# Fitting a minibinder to a Pedobacter DUF4412 protein

A tyrosine stands out among the methionines and branched hydrophobic residues of a beta sheet in our target, a DUF4412 domain-containing protein from Pedobacter. Loops and short helices border this greasy surface.

The target sequence, possibly one domain of the protein: MFKSMKTGVLAAILISSAIVANAQKKLTEGSLVYGIEYKIDAPGAPAENKIKFNGDISKMEIEAGPASIGVFMDLKGGTGLVLVDVPVAQMQKAAKLTKADVEEMNAKKPKLSEFKATGEKAVIAGYNAEKYTYKSDKDDAVMWLTTELELPLNMVTADFKDVKGTVIKYSDSKATITLKSVSDAKVGALSVTTIPSGYDEITYAELKAMQGGGE

The starting binder, 68 residues forming three helices: MKDFSELFEEFLDLYAEIKENGGPDEELRRKLREKFEELNEYLDDVGPFFSPEMQLAFLIIYADAVKN

Here is the predicted structure of the unmutated complex.
Amino acid sequence: MFKSMKTGVLAAILISSAIVANAQKKLTEGSLVYGIEYKIDAPGAPAENKIKFNGDISKMEIEAGPASIGVFMDLKGGTGLVLVDVPVAQMQKAAKLTKADVEEMNAKKPKLSEFKATGEKAVIAGYNAEKYTYKSDKDDAVMWLTTELELPLNMVTADFKDVKGTVIKYSDSKATITLKSVSDAKVGALSVTTIPSGYDEITYAELKAMQGGGE
Amino acid sequence: MKDFSELFEEFLDLYAEIKENGGPDEELRRKLREKFEELNEYLDDVGPFFSPEMQLAFLIIYADAVKN
Repeated sequence: MFKSMKTGVLAAILISSAIVANAQKKLTEGSLVYGIEYKIDAPGAPAENKIKFNGDISKMEIEAGPASIGVFMDLKGGTGLVLVDVPVAQMQKAAKLTKADVEEMNAKKPKLSEFKATGEKAVIAGYNAEKYTYKSDKDDAVMWLTTELELPLNMVTADFKDVKGTVIKYSDSKATITLKSVSDAKVGALSVTTIPSGYDEITYAELKAMQGGGE
Repeated sequence: MKDFSELFEEFLDLYAEIKENGGPDEELRRKLREKFEELNEYLDDVGPFFSPEMQLAFLIIYADAVKN
């Protein structure tokens, strides 16, 4: 009885832990909050990145002083929309981004390679995760992947398209990014083509011409 | 390194002055360009949050200020 009861208690604990640890959740619509811990001197930089998503379209809204900025990306189609609202200047502008525009803008992003499992495991944000090492260009980096949560790619995780699992934490030479919360509350339709009333449209080509040729 | 809010506020103050004047004179155009470049340097250094698409938002503000 004593040995059988010890074995039964241990098995029950392991089963309960395994059931919780192996519960899989797939979200196609909801909201995410990523926390940002900077390793570099970054005074005034935002400490959180808030993502709304519905299918393959994600939205990031940022308050940057007196400006409101909305970035919408279709991570499957490779297109986007940028909205800028500066109320004190009565300025509202929208830029639709073609696939070629997005590809050009992202050409400078670091390349991720050499993904290696370490076998190290931990619970991060309530998810069982495994630590991986990788290279971000020449820099050493680490990430934590879970199989207990399935999310579409978003603007925070776009560069991890080739990994198996969901990135819930990563750390490079500049910062540590951690998934802090997950909500399945509906956010409604998201669009990379719908421009709100009052916004004036400007093209990426016009913006490039003004950046390079305005002198 | 300057605080992001300080950099962006200074950039928007120049933007607002240009809009109030009905366009940039040479001095204001130069000051705005210098502040915009300083802001972009910060954004490149703090890359984890400031994606290329986010940097485009600041280019939109800049472009509106220097457009005829």

All structures and binding effects here are computed, and only experiments could confirm them. Each step mutates the best binder so far, called the reference, and is compared with it.

## The sheet and its flanking loops

Step 1 combines Ser5 to Gln in helix 1, Glu26 to Lys in helix 2, and Pro48 to Gly and Phe50 to Pro in the loop before helix 3. The variant is predicted to bind more tightly and becomes the reference. Gln5 hydrogen-bonds to the backbone of target Gly44, while Lys26 makes no lasting contact. Gly48 gives up proline's packing against target Lys174 and Ala175, and position 50 moves from target Pro46 to Asn49 and Met60. The loop may fit the sheet better, though no single mutation can take the credit.

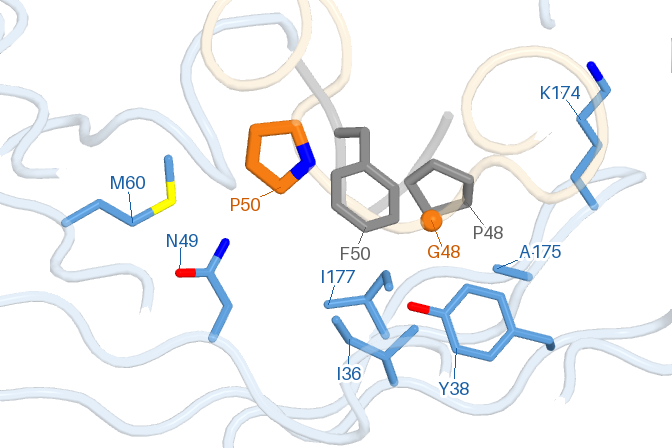
Pro48 to Gly and Phe50 to Pro near target Tyr38, Asn49, Met60 and Lys174, with old side chains gray, new ones orange and target residues blue. These views use one predicted model apiece and draw its polar contacts as dashes; the discussion ignores those that don't recur across predictions.

Step 2 changes Gln5 to Arg, Arg33 to Ala, Asp44 to Ala and Tyr62 to Asp, and is predicted to bind more weakly. Positions 5, 33 and 62, one in each helix, lose hydrogen bonds to the backbone of target Gly44, Gln211 and Gly214, respectively. Those losses may add up. Ala44 keeps its bond to target Lys174, which needs only its main chain.

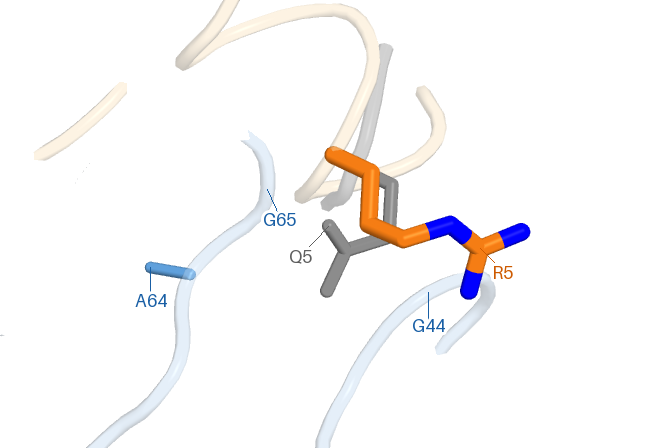
Gln5 to Arg beside target Gly44, Ala64 and Gly65.

Step 3 makes Val46 to Tyr and Phe49 to Leu in the loop, with Pro52 to Gly and Met54 to Ser in helix 3. Predicted binding is weaker. Tyr46 adds a hydrogen bond to the backbone of target Asp41, but Leu49 loses target Ile36, Gly52 only grazes target Met105, and Ser54 gives up methionine's packing against target Ile62 and Ile69. One polar bond probably cannot repay so much lost hydrophobic contact.

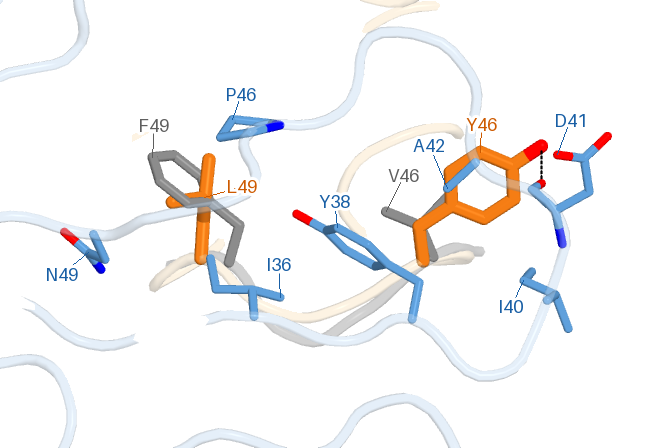
Val46 to Tyr and Phe49 to Leu near target Ile36, Tyr38, Asp41 and Pro46.

In step 4, the loop mutation Gly47 to Pro is predicted to bind more tightly, and it is carried forward. Glycine only brushes target Tyr38 and Lys174. Proline nestles against both, and its backbone hydrogen-bonds to Tyr38. The ring supplies nonpolar surface and probably holds the loop in a shape suited to the tyrosine.

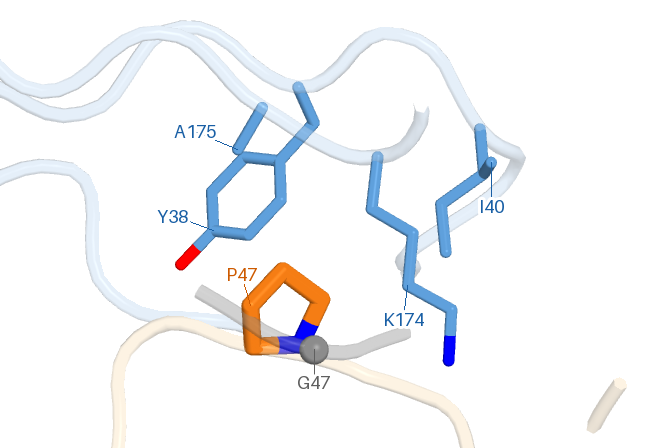
Gly47 to Pro beside target Tyr38 and Lys174.

Step 5, Phe49 to Met in the same loop, gives weaker predicted binding. Phenylalanine covers target Ala45 and Pro46, whereas methionine retains only Pro46, and the bond between binder Pro47 and target Tyr38 disappears. A flat ring may brace this loop better than a flexible chain.

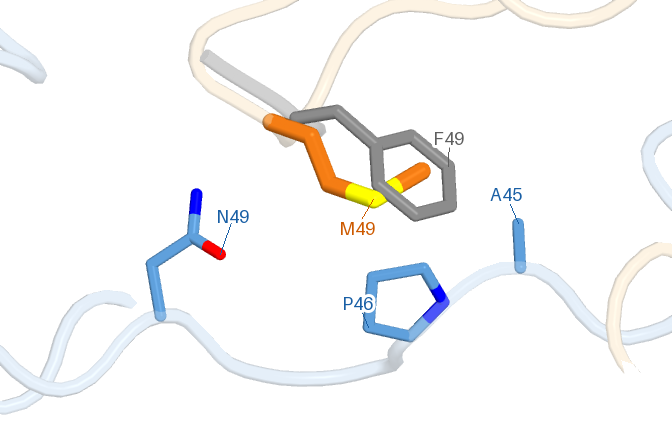
Phe49 to Met near target Ala45, Pro46 and Asn49.

## Helix 3 against the sheet and target helices

With Pro52 to Glu, step 6 is predicted to bind far more weakly. Both residues touch target Met105, so the local contacts do not explain the drop. Proline suits the beginning of a helix and may set the angle of helix 3. The loss of binder contacts with target Ile62, Ala67 and Val86 would fit that idea.

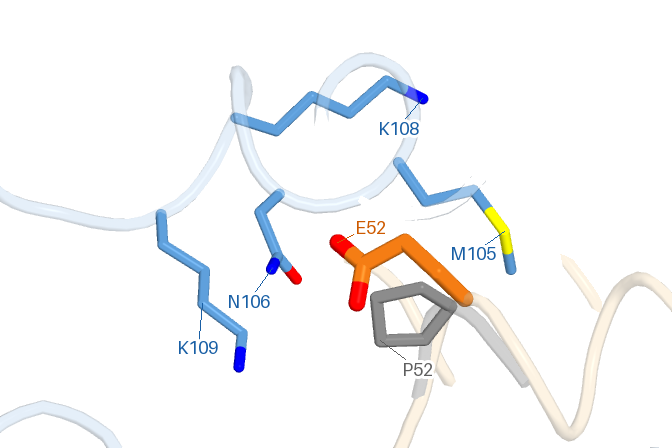
Pro52 to Glu near target Met105, Lys108 and Lys109.

Step 7 pairs Pro47 to Ala with three helix 3 mutations, Pro52 to Leu, Leu59 to Ile and Ile61 to Phe. Binding is predicted to be much weaker, and the binder shifts position. Ala47 loses target Tyr38, Leu52 leaves target Met105 for Lys108 and Lys109, and Ile59 loses target Gln211. Phe61 keeps isoleucine's partners. Removing two prolines plausibly loosens the geometry.

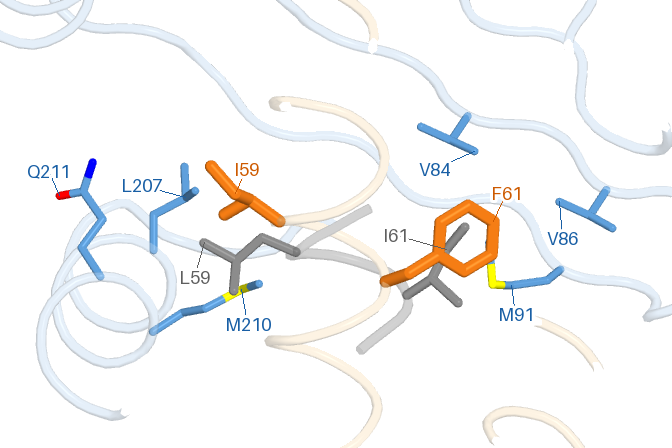
Ile61 to Phe and Leu59 to Ile near target Val84, Val86, Met91, Leu207 and Gln211.

Step 8 brings Asp3 to Asn, Glu9 to Thr, Leu12 to Val and Glu53 to Gln. Predicted binding is about the same, so the reference stays. Near the binder's N terminus, Asn3 loses a hydrogen bond to target Gly44, Thr9 gains target Pro66, and Val12 loses target Ala67 and Val86. In helix 3, Gln53 preserves glutamate's shape and its contacts with target Val71, Met73 and Val82, suggesting that the charge is dispensable.

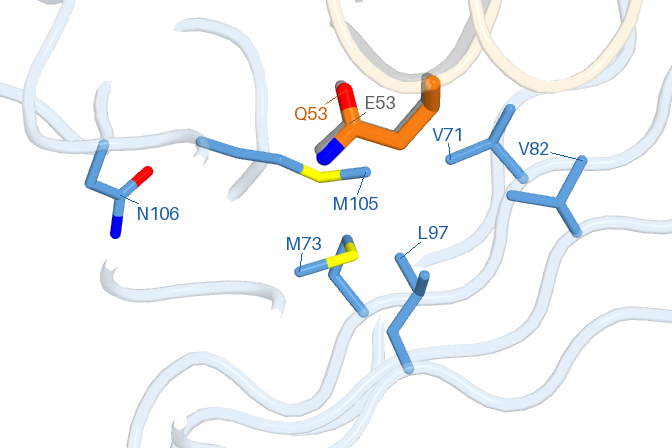
Glu53 to Gln near target Val71, Met73, Val82 and Met105.

## Helix 1 and the edge of the sheet

Step 9 changes only Tyr15 to Val in helix 1, and is predicted to bind much more weakly. Tyrosine spans target Val86, Ala89 and Met91, while the shorter valine scarcely reaches the latter two. This hydrophobic patch appears to need a large side chain with long reach.

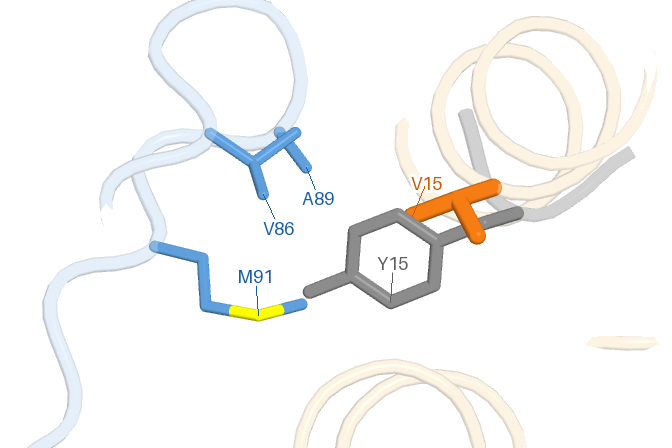
Tyr15 to Val beside target Val86, Ala89 and Met91.

Step 10 introduces Asp3 to Asn, Phe4 to Asn, Leu12 to Tyr and Asp64 to Glu. Predicted binding is far weaker, and the complex cannot be modelled reliably. In the reference, Phe4 lies against target Gly44, Leu12 fits against target Pro66, Ala67 and Val86, and Asp64 in helix 3 makes little contact. Losing the ring or crowding position 12 could be responsible. Asn3, already tolerated in step 8, is a less likely cause.

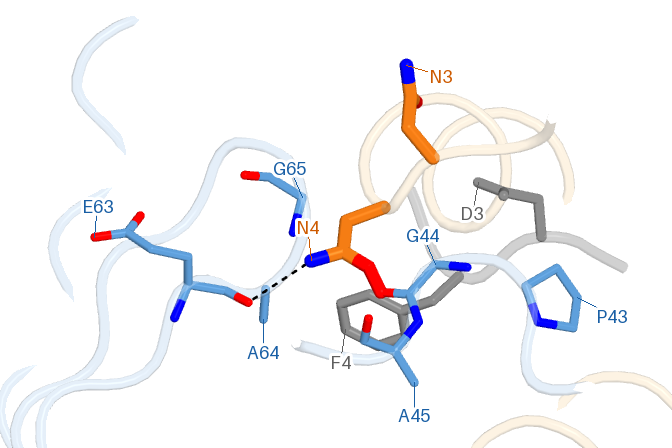
Phe4 to Asn and Asp3 to Asn near target Pro43, Gly44 and Ala45.

## The middle of the sheet and the target's tail

In step 11, Glu53 to Met in helix 3 weakens predicted binding. Methionine keeps target Val71, Met73 and Val82 and trades target Met105 for Leu97, which hardly explains the result. Since glutamine was tolerated amid other mutations, a polar tip may suit this position despite its greasy neighbors.

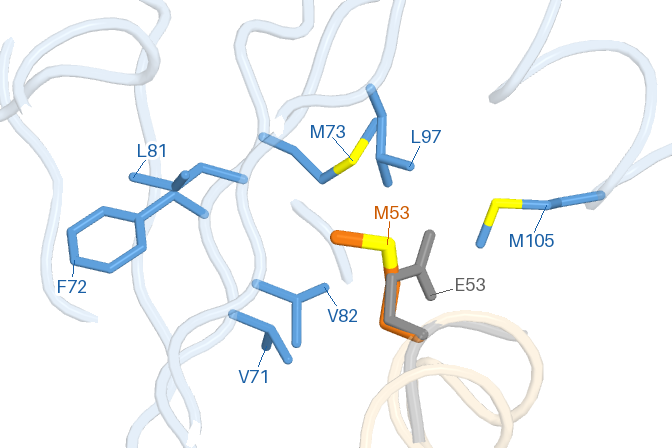
Glu53 to Met among target Val71, Met73, Val82, Leu97 and Met105.

Step 12, Arg29 to Leu in helix 2, leaves predicted binding essentially unchanged and is not kept. Arginine lies along target Gly214 and Glu215 and hydrogen-bonds to the Gly214 backbone, while leucine makes no lasting contact. This glycine-rich tail is probably too mobile for one bond to count for much.

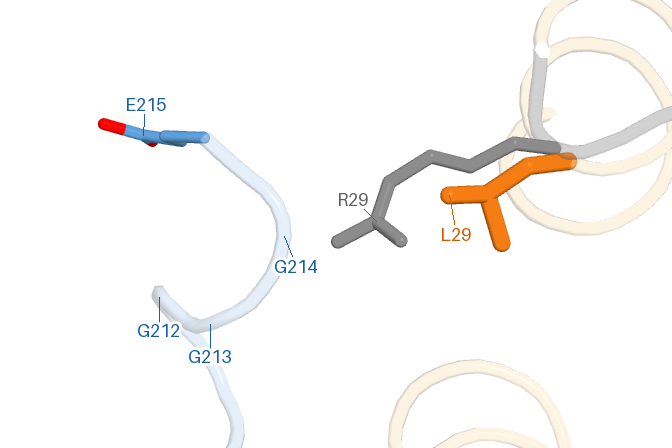
Arg29 to Leu beside target Gly214 and Glu215.

Step 13 combines Gln5 to Leu, Met54 to His, Tyr62 to Phe and Lys67 to Gly, and is predicted to bind far more weakly. Positions 5, 62 and 67 hardly engage the target before or after. His54 keeps target Ile62 but swaps Ile69 for Val71. A polar ring may suit this hydrophobic floor poorly, much as serine may have in step 3, though neither is tested alone.

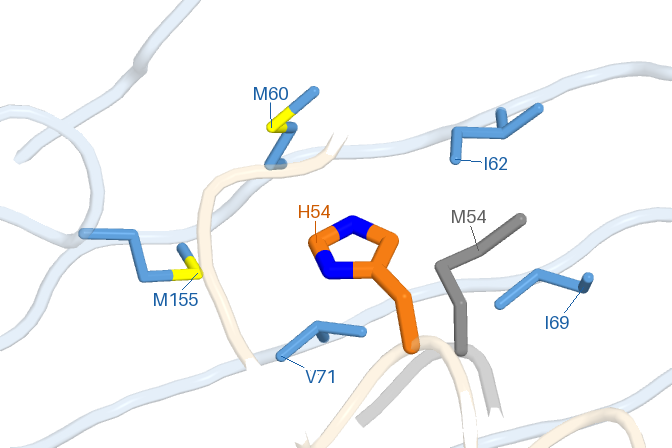
Met54 to His near target Ile62, Ile69 and Val71.

## Hydrophobic contacts across the interface

Step 14 makes Phe4 to Tyr, Phe8 to Trp and Lys19 to Asp in helix 1, plus Arg29 to Leu. Much weaker binding is predicted, without a dependable placement of the binder. In the reference, Phe4 meets target Gly44, Phe8 fits against target Ala64, Ala67 and Ile69, and Lys19 touches target Ala89. Leu29 alone was neutral, so suspicion falls on helix 1, where the larger rings may not fit.

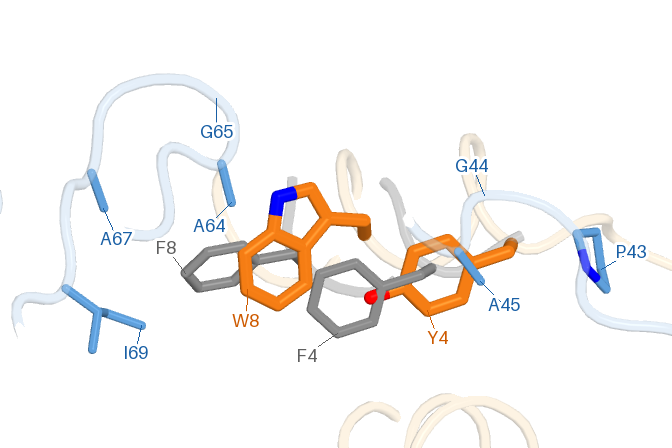
Phe4 to Tyr and Phe8 to Trp near target Gly44, Ala64, Ala67 and Ile69, with the variant laid onto the reference pose.

Step 15 joins Phe8 to Arg with three loop mutations, Val46 to Gly, Phe49 to Ile and Pro50 to Ile. This variant is predicted to bind far more weakly. Arg8 brings charge to a nonpolar patch and keeps only target Ala64. Gly46 trades target Ala42 for a backbone bond to target Lys174, Ile49 moves to target Ile36 and Ile177, and Ile50 loses target Met60 and Ile62. Both regions seem to lose their fit.

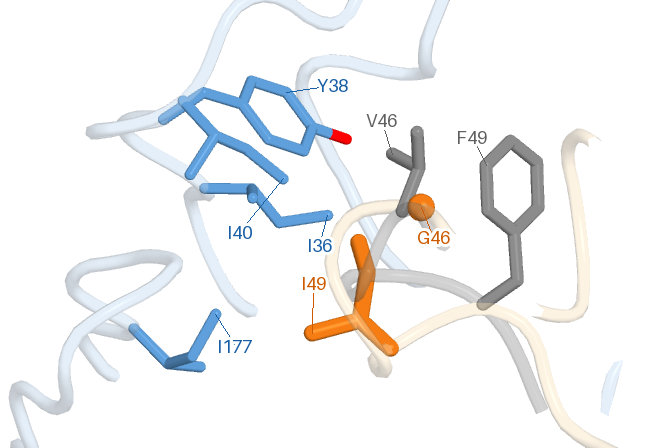
Phe49 to Ile and Val46 to Gly near target Ile36, Tyr38 and Ile177, with the reference binder laid onto the new pose.

Step 16 changes Arg29 to Ile, Tyr42 to Asn and Asp44 to Asn in helix 2, and Ile60 to Gln in helix 3. Predicted binding is much weaker, and the binder's position is uncertain. Tyr42 normally hydrogen-bonds to the backbone of target Pro43 and Ala45, probably beyond asparagine's reach. Ile60 sits against target Val84, Lys93 and Leu207, where an amide may be costly to bury.

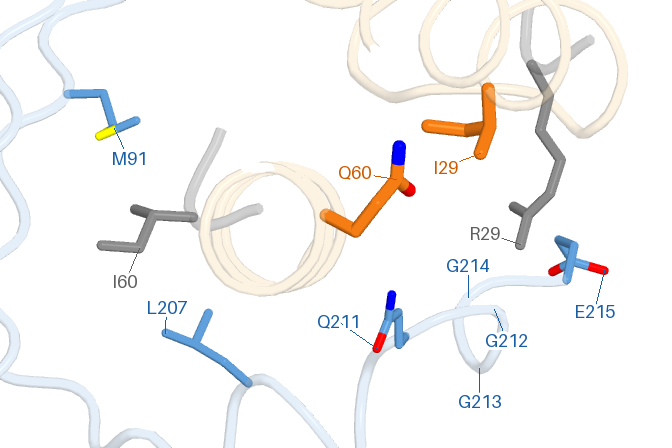
Ile60 to Gln and Arg29 to Ile near target Met91, Leu207 and Gly214, with the variant laid onto the reference pose.

Step 17 alters the binder's C-terminal stretch with Leu59 to Met, Ile61 to Val, Val66 to Met and Lys67 to Leu. It is predicted to bind much more weakly. Met59 keeps leucine's partners, and Met66 and Leu67 reach target Met210. Val61, however, loses target Val84 and Val86, retaining only Met91. New contacts at the rim apparently cannot offset a gap over the sheet.

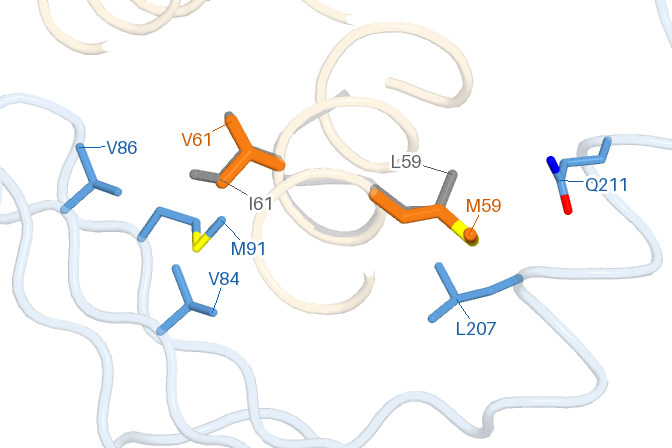
Ile61 to Val and Leu59 to Met near target Val84, Val86, Met91 and Leu207.

Step 18 brings Phe4 to Leu, Leu12 to Trp, Asp45 to Tyr and Ile61 to Phe. Far weaker binding is predicted, with no trustworthy model of the complex. Leu12 and Ile61 both touch target Val86 in the reference, so enlarging both may overcrowd that spot. The mutations also remove the ring beside target Gly44 and alter a helix 2 residue whose backbone bonds to target Lys174.

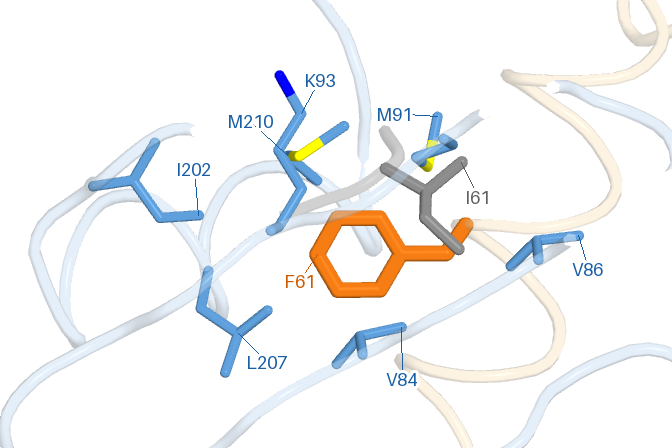
Ile61 to Phe near target Val84, Val86 and Met91.

## What this target wants

The best design comes from step 4 and carries Ser5 to Gln, Glu26 to Lys, Gly47 to Pro, Pro48 to Gly and Phe50 to Pro. It is predicted to bind far more tightly than the start, with a confidently modelled interface.

Its sequence: MKDFQELFEEFLDLYAEIKENGGPDKELRRKLREKFEELNEYLDDVPGFPSPEMQLAFLIIYADAVKN

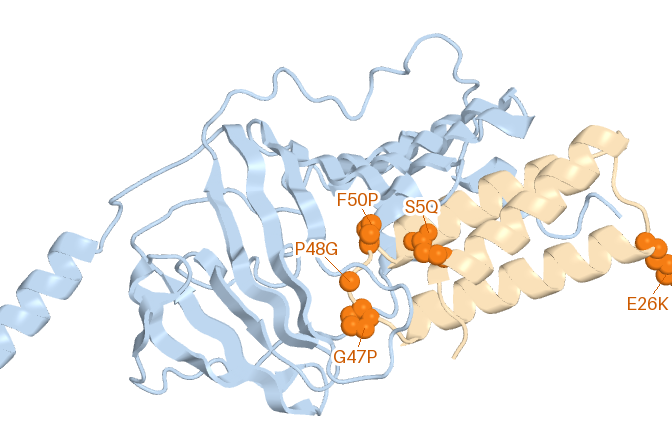
The final complex, with the target pale blue, the binder pale orange and side chains that differ from the start as orange spheres.

The predictions favor a well-shaped binder loop, with Pro47 against target Tyr38, an aromatic Phe49 over target Pro46, and Pro52 beginning helix 3. They also favor the large Tyr15 over target Val86, Ala89 and Met91, and a polar tip at binder position 53.

Evidence from combined mutations, which is less certain, favors Gly48 and Pro50 in the binder loop and Tyr42 reaching the target backbone. It also favors closely fitted hydrophobic side chains at binder positions 4, 8, 12, 54, 60 and 61.

The predictions argue against replacing the prolines, shrinking Tyr15, putting polar groups at those hydrophobic positions or crowding them with larger rings. Contacts with the target's tail appear to offer little compared with a close fit to the sheet.